Sequential mutations in a nanobody against a DUF3024 domain-containing protein

The target is a DUF3024 domain-containing protein from Deltaproteobacteria bacterium; the sequence shown may be one domain of it.

Target sequence: MAAGREGDELMADFTEAYVRRALEPRLRGHGTIEVQQSGPSGFTIIHHYTSEWNGRPVSLPIARLRPNGNMLRLYWKRANGRWAPYQSNGHGQFVDSLDSCLKEIDADRWRCFWG

Starting nanobody, the first reference: QVQLQESGGGLVQAGGSLRLSCAASERDPSIIAMGWFRQGPGKEREFAAAISRDGELTYYADSVKGRFTISRDNDKNTVYLQMNSLKPDDTAVYYCAAYLPFTFTTKKIEDAYHYWGQGTQVTVSS

The two are predicted to dock like this:
Amino acid sequence: MAAGREGDELMADFTEAYVRRALEPRLRGHGTIEVQQSGPSGFTIIHHYTSEWNGRPVSLPIARLRPNGNMLRLYWKRANGRWAPYQSNGHGQFVDSLDSCLKEIDADRWRCFWG
Amino acid sequence: QVQLQESGGGLVQAGGSLRLSCAASERDPSIIAMGWFRQGPGKEREFAAAISRDGELTYYADSVKGRFTISRDNDKNTVYLQMNSLKPDDTAVYYCAAYLPFTFTTKKIEDAYHYWGQGTQVTVSS
């Protein structure tokens, strides 16, 4: 299996396409975005890059999304390595469409996602 | 809850054209794509075409590339499948389906589609 998936996988995997299209432009060519299934029905977004410090590859989990009804609950990884619910503006859990979650990840207003 | 209604199926001669429509009963921000699957006599259901909500991504099965065109109108509650140069092998029940971003790594692409229409019959006679 070249590059991790069969070449006959259909191009209709819209979740991965949406996430990559939304997030890869901010990287300006510094690494790639991978979407990995996480549990039975959620996914983790991973930034793969080469460290400018030591030249070593890094795979950084930046966000996790889990279904909540027909929307997605957004998580971020704290410095202690634990996943925590994202709480934009300090109230409640962030549960919204994929587009809204990706806007929050891209903006990174609270420096939660990109390390 | 979103309901999907297909229309435009029927009987057509080989070489002819049909246009299928799929209307969603309401706008649903959780849907990120819509598409068409088909099931021919004695065959498993297979993917035919899909389009993202914003219209920027389209995908086609190899068996329909160049003959089928998927599109959506500006109000985004309806998608269309223009089927040209129809062949007897295109005879199938065509299902509209809506994609939600819950599961994406299965071996069956159809498992990623959460809402389904009832299907519309397309019959291509030789």

Structures and binding outcomes alike are computed, not measured, and any of them may be mistaken. Residues are numbered sequentially along each chain, not by an antibody scheme.

The first mutant carries K107S in the binder's CDR3. Its predicted binding is essentially unchanged, and the reference stays. K107 makes only slight contact with target M1, and S107 makes no lasting contact with the target. Little is lost because little was there, which probably explains the flat result.

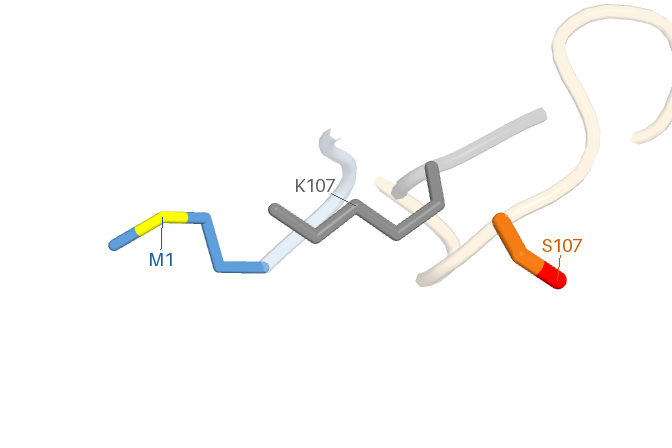
K107S in CDR3, with target residue M1 drawn. Throughout, dashed lines are the polar contacts of just the one model drawn; the discussion ignores those that don't recur across predictions.

Y99I, also in CDR3, is expected to be a much weaker binder, so the reference is kept. Y99 lies against target F14 and T15, and its side chain hydrogen-bonds to T15, including that residue's backbone. The mutant is not placed with confidence, so the contacts of I99 cannot be read. A likely reason for the drop is that isoleucine has neither an aromatic ring nor a side chain able to hydrogen-bond.

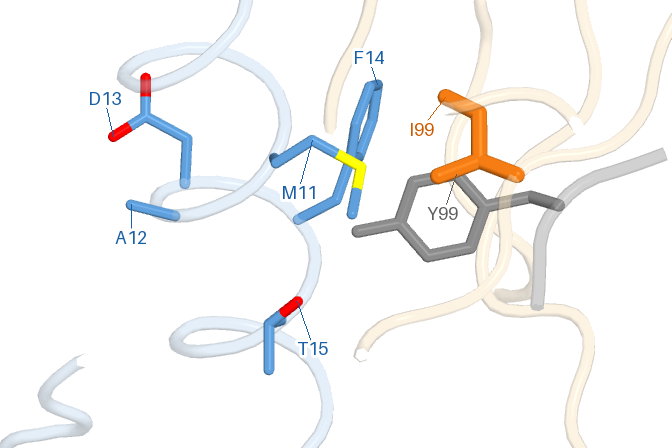
Y99I in CDR3, with target residues M11, A12, D13, F14 and T15 drawn.

With I109M in CDR3, the prediction barely moves, and the reference again stands. I109 rests on target L10, and M109 does the same; elsewhere, binder F104 gains contact with target S41. Exchanging one hydrophobic side chain for another plausibly preserves what this position offers.

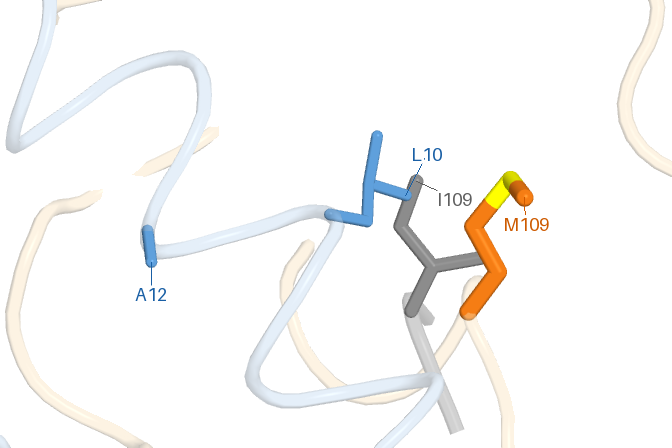
I109M in CDR3, with target residues L10 and A12 drawn.

The T105R mutant, changed at another CDR3 position, comes out ahead in the prediction and becomes the new reference. T105 only grazes target Q37, whereas R105 forms a salt bridge with target E16. Binder F102 also gains a backbone-to-backbone hydrogen bond with target G42, while I109 no longer packs against L10. The new pairing of opposite charges may contribute to the gain, but the neighboring changes leave its share uncertain.

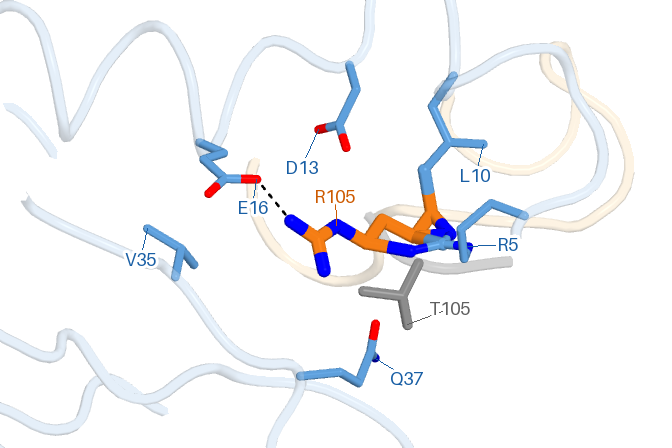
T105R in CDR3, with target residues R5, L10, D13, E16, V35 and Q37 drawn.

D28N, in CDR1, leaves predicted binding about where it was, and the reference is retained. D28 has a slight contact with target N70; N28 has no steady one, and nearby S30 stops packing against N70. The mutation removes a negative charge, but N70 is uncharged, so no charge pairing is lost there.

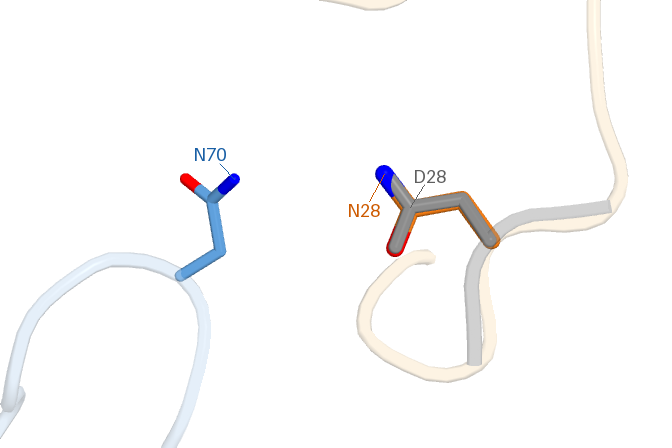
D28N in CDR1, with target residue N70 drawn.

T103N in CDR3 is another mutant with no real predicted change, and it is not carried forward. Both T103 and N103 make only light contact with target Q37, P40 and S41. Away from the mutation, S52 loses its packing on Y18 and F104 its packing on Q36. Threonine and asparagine are both polar and uncharged, which fits the similar contacts at this position.

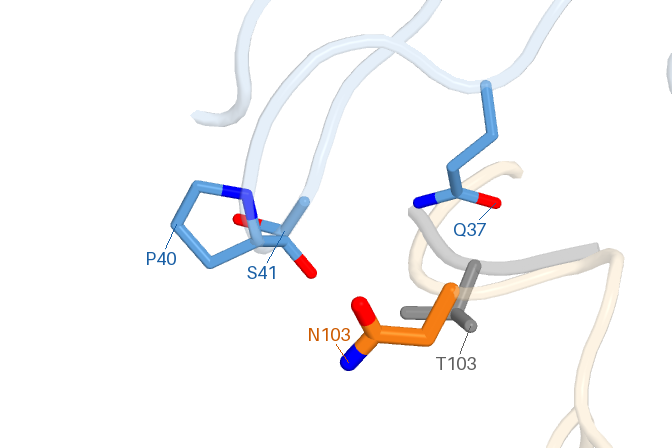
T103N in CDR3, with target residues Q37, P40 and S41 drawn.

Three CDR3 mutations come together next: Y99E, R105W and T106F. This mutant is predicted to bind less well, and the reference remains in place. Y99 had packed on target F14 and hydrogen-bonded to D13, T15 and the backbone of F14 and T15. E99 keeps a hydrogen bond to the F14 backbone but sits close to D13, which has the same charge. W105 trades the salt bridge with E16 for packing on R5, Q36 and Q37 and a hydrogen bond to Q37; position 106 has no steady target contact before or after. The modelled pose also shifts. Repulsion between E99 and D13 could contribute, but the effects of the three mutations cannot be separated.

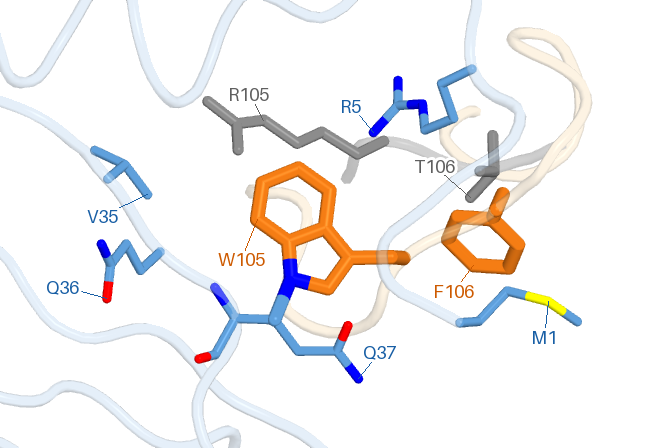
R105W and T106F in CDR3, with the old binder laid onto the new pose and target residues M1, R5, V35, Q36 and Q37 drawn.

In CDR2, L57R is expected to bind about as well as the reference, which is kept. L57 packs on target F14, A17 and R21. R57 keeps only the A17 packing but adds a salt bridge with D13, in a shifted pose where Y99 loses its hydrogen bond to the F14 backbone. The new charge pair may offset the lost hydrophobic contact.

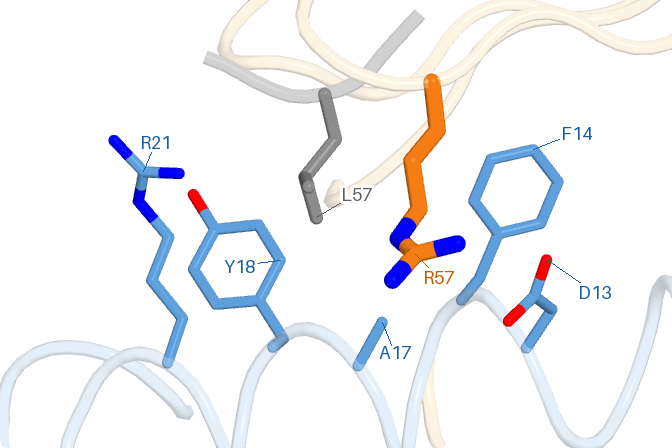
L57R in CDR2, with target residues D13, F14, A17, Y18 and R21 drawn.

The next mutant combines I32L in CDR1, I51F in CDR2 and Y113L in CDR3. Its predicted affinity falls steeply, and the reference stays. I32 packs on target F14, Y18 and L98, while I51 and Y113 only brush F14. The model does not place the mutant confidently, so neither its new contacts nor the share of each mutation can be judged.

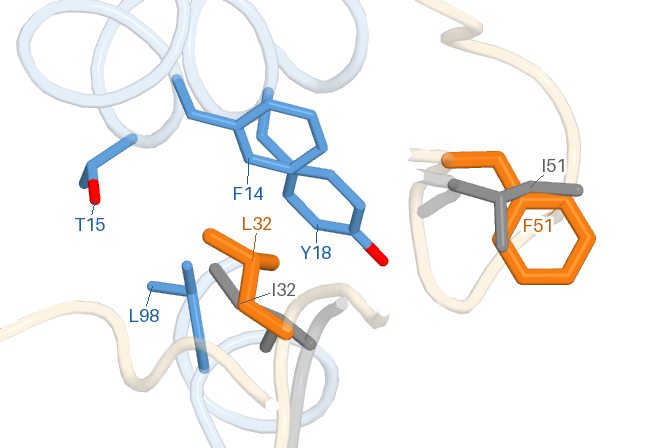
I32L in CDR1 and I51F in CDR2, with target residues F14, T15, Y18 and L98 drawn.

D54Y, in CDR2, is expected to reduce affinity severely and is set aside. D54 forms a salt bridge with target R21; Y54 instead packs on R21 and Y18. The pose shifts, and R53 loses its own salt bridge with D99, while Y99 and Y113 gain packing on M11. An uncharged ring cannot replace an acid's charge pairing with arginine, which probably accounts for part of the loss.

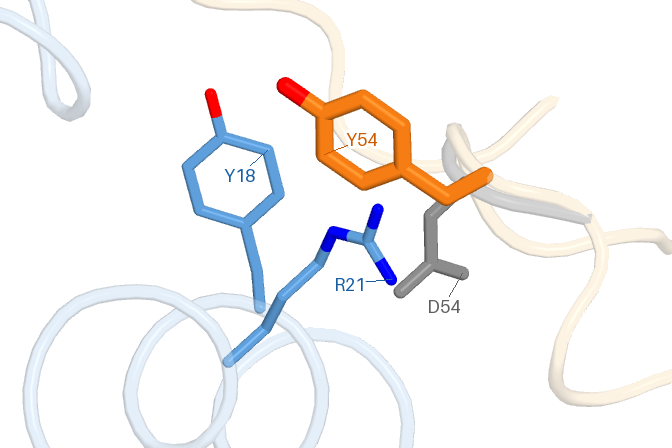
D54Y in CDR2, with the old binder laid onto the new pose and target residues Y18 and R21 drawn.

Back at position 57, L57Y is predicted to perform much like the reference, which does not change. Y57 still packs on target F14 and A17, as L57 does, but no longer on R21. Retaining most of the nonpolar contact is a reasonable explanation for the small effect.

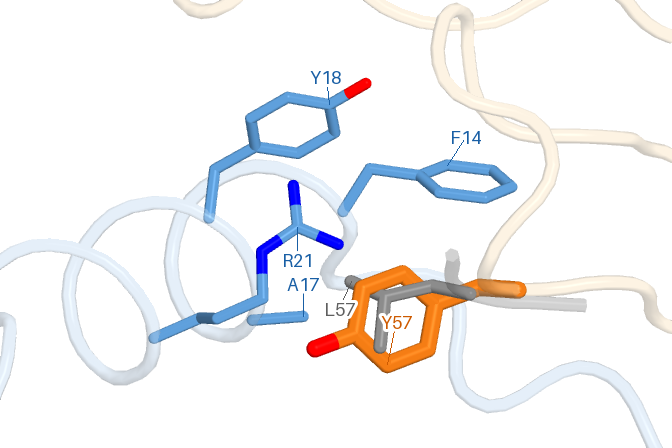
L57Y in CDR2, with target residues F14, A17, Y18 and R21 drawn.

D28N returns, now with F104V and R105T in CDR3. Predicted binding is level with the reference, which is retained. F104 packs on target D13, T15, V35, Q36, Q37 and F43; V104 keeps only T15, V35 and F43, though its backbone hydrogen-bonds to Q37. T105 gives up the salt bridge with E16 and makes a backbone hydrogen bond to Q37. N28 touches N70 as lightly as D28 did. The added backbone hydrogen bonds may compensate for lost contacts, but the combination hides any opposing effects.

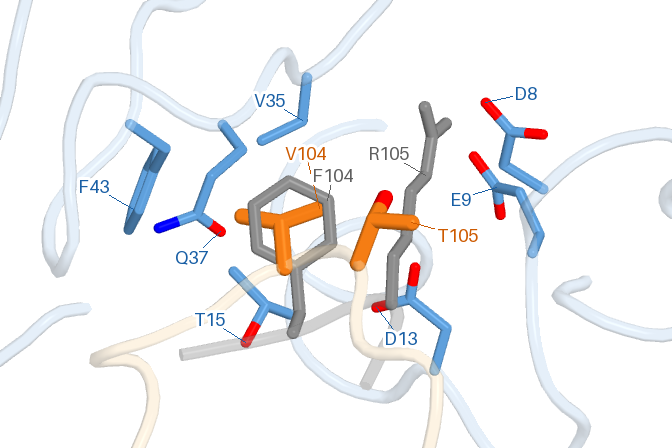
F104V and R105T in CDR3, with target residues D8, E9, D13, T15, V35, Q37 and F43 drawn.

A second aromatic at position 54, D54W, is also predicted to be a far weaker binder, and the reference holds. W54 packs on target R21 but lacks the salt bridge that D54 makes with it. The pose shifts again: Y99 and Y113 gain packing on M11 and I109 on L10, while Y99 loses its hydrogen bond to the F14 backbone. As with tyrosine, the missing negative charge is a likely part of the cause.

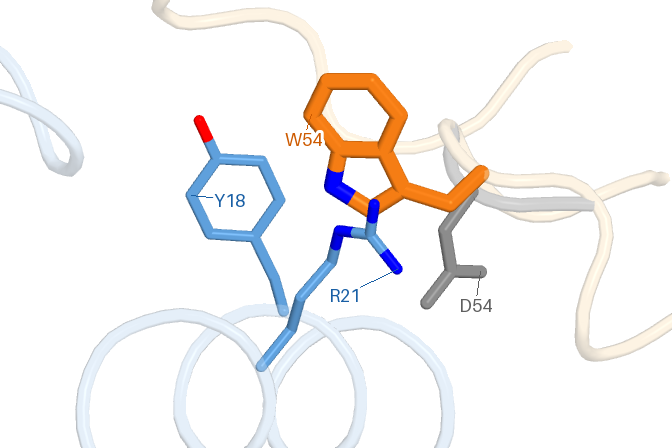
D54W in CDR2, with the old binder laid onto the new pose and target residues Y18 and R21 drawn.

F102I in CDR3 is expected to enhance affinity, and this mutant becomes the reference. F102 packs on target P67, N70 and L72 and shares a backbone-to-backbone hydrogen bond with G42. I102 keeps P67 and N70 but loses the other two contacts. Elsewhere, S30 gains packing on M71, L100 on N70, and Y115 a hydrogen bond to N70. Isoleucine is smaller yet still hydrophobic, so it can keep the contact with P67; the contacts alone do not establish why it does better.

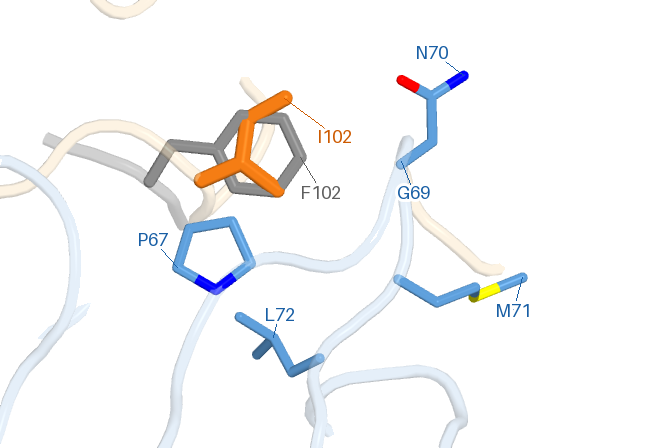
F102I in CDR3, with target residues P67, G69, N70, M71 and L72 drawn.

L100R, also in CDR3, falls behind in the prediction and is not adopted. L100 packs on target N70; R100 does too and adds a hydrogen bond, but Y115 loses its own hydrogen bond to N70. N70 carries no charge to pair with arginine's, which may be why the extra bond brings no predicted benefit.

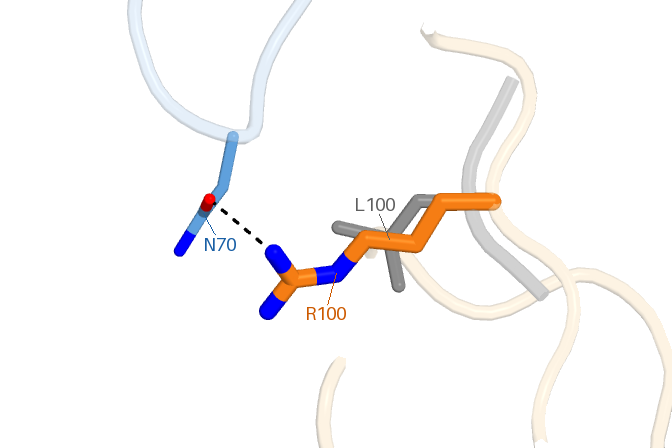
L100R in CDR3, with target residue N70 drawn.

The next mutant joins A50V and E56G in CDR2 with T106V in CDR3. It is predicted to be a stronger binder, and all three mutations pass into the new reference. V50 packs on target F14, as A50 did. G56 barely reaches R21, on which E56 had packed, and V106 only skims D8. With a shifted pose, F47 gains packing on L10, and S52 and R53 on Y18, while Y99 loses its hydrogen bonds to the backbone of F14 and T15. Valine's larger nonpolar side chain may suit F14, but nothing here isolates it from the other two changes.

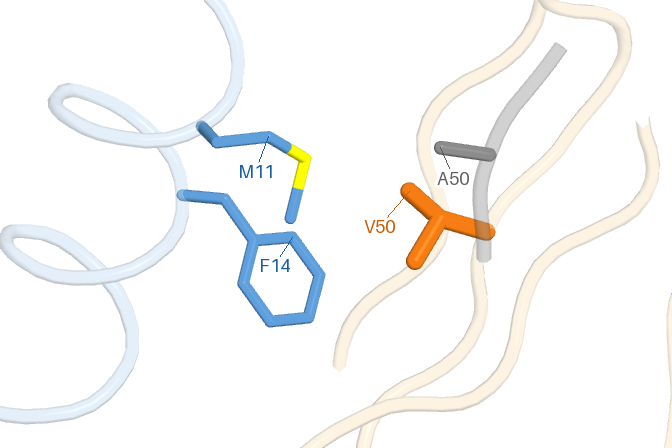
A50V in CDR2, with target residues M11 and F14 drawn.

R105D reverses the charge at a CDR3 position, yet predicted binding is nearly the same, and the reference is kept. In this reference, R105 makes a salt bridge with target E9, packs on A12 and Q37, and hydrogen-bonds to Q37. D105 merely touches G39 and P40. F104 gains packing on G42 but loses it on A12, T15 and V35, and the backbone of K108 gains a hydrogen bond to D8. The contacts do not explain why losing so much at position 105 costs so little.

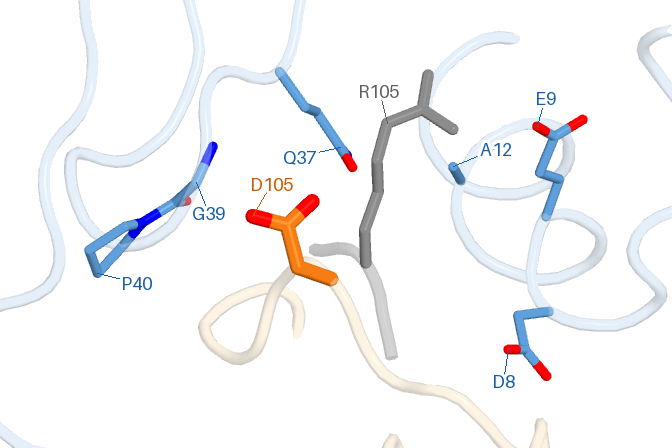
R105D in CDR3, with target residues D8, E9, A12, Q37, G39 and P40 drawn.

I32F in CDR1, I51G in CDR2 and I109T in CDR3 form another triple mutant. It is expected to be a weaker binder, and the reference is unchanged. F32 packs on target F14 and T15 as well as the Y18 and L98 that I32 already meets. G51 touches F14 as faintly as I51 does. T109 gains a hydrogen bond to the G7 backbone and keeps packing on G7 and L10, but loses M11; R53 also loses its packing on Y18. Threonine is more polar than isoleucine, which may suit L10 and M11 less well, though the three effects remain entangled.

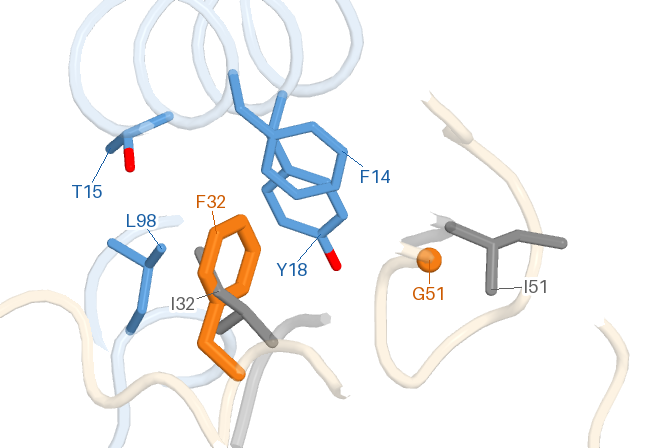
I32F in CDR1 and I51G in CDR2, with target residues F14, T15, Y18 and L98 drawn.

The overall best design is the reference carrying A50V, E56G, F102I, T105R and T106V. It is predicted to bind far better than the starting nanobody, with a confidently modelled interface.

Best design: QVQLQESGGGLVQAGGSLRLSCAASERDPSIIAMGWFRQGPGKEREFAAVISRDGGLTYYADSVKGRFTISRDNDKNTVYLQMNSLKPDDTAVYYCAAYLPITFRVKKIEDAYHYWGQGTQVTVSS

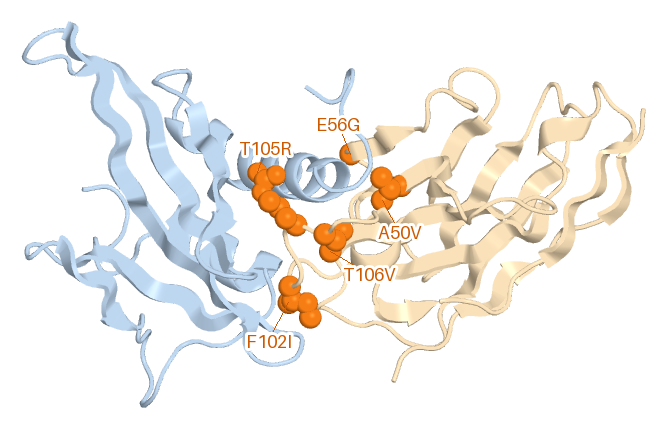
The whole final complex, with the target pale blue, the binder pale orange, and the side chains that differ from the start shown as orange spheres.

What the predictions favor for this target is a nonpolar binding surface with a few well-placed polar and charged contacts. The clearest charged position is 54: keep an acid there to pair with target R21, because both aromatic replacements are predicted to be much worse. Position 99 favors tyrosine, which packs on M11 and hydrogen-bonds to T15 in the best design. Isoleucine alone is strongly disfavored there, and glutamate appears only in a weaker combination.

Near P67 and N70, the predictions favor isoleucine over phenylalanine at 102 and leucine over arginine at 100. I32, which packs on Y18 and L98, is best left alone, although its replacements were tested only alongside other mutations. Valine at 50 is a reasonable choice against F14, with the same reservation. At 109, a hydrophobic residue suits L10: methionine is tolerated, while threonine appears only in a weaker triple mutant.

Other positions offer more freedom. Position 57 accepts leucine, arginine or tyrosine with little predicted change, and 28, 103 and 107 show little sensitivity to the single mutations tried. Position 105 calls for caution: arginine improves on threonine in the first comparison, yet aspartate later matches arginine, so a salt bridge there is not a firm requirement. Above all, avoid giving up the acid at 54 or the tyrosine at 99 for new packing alone, and do not assume that an added contact means stronger predicted binding.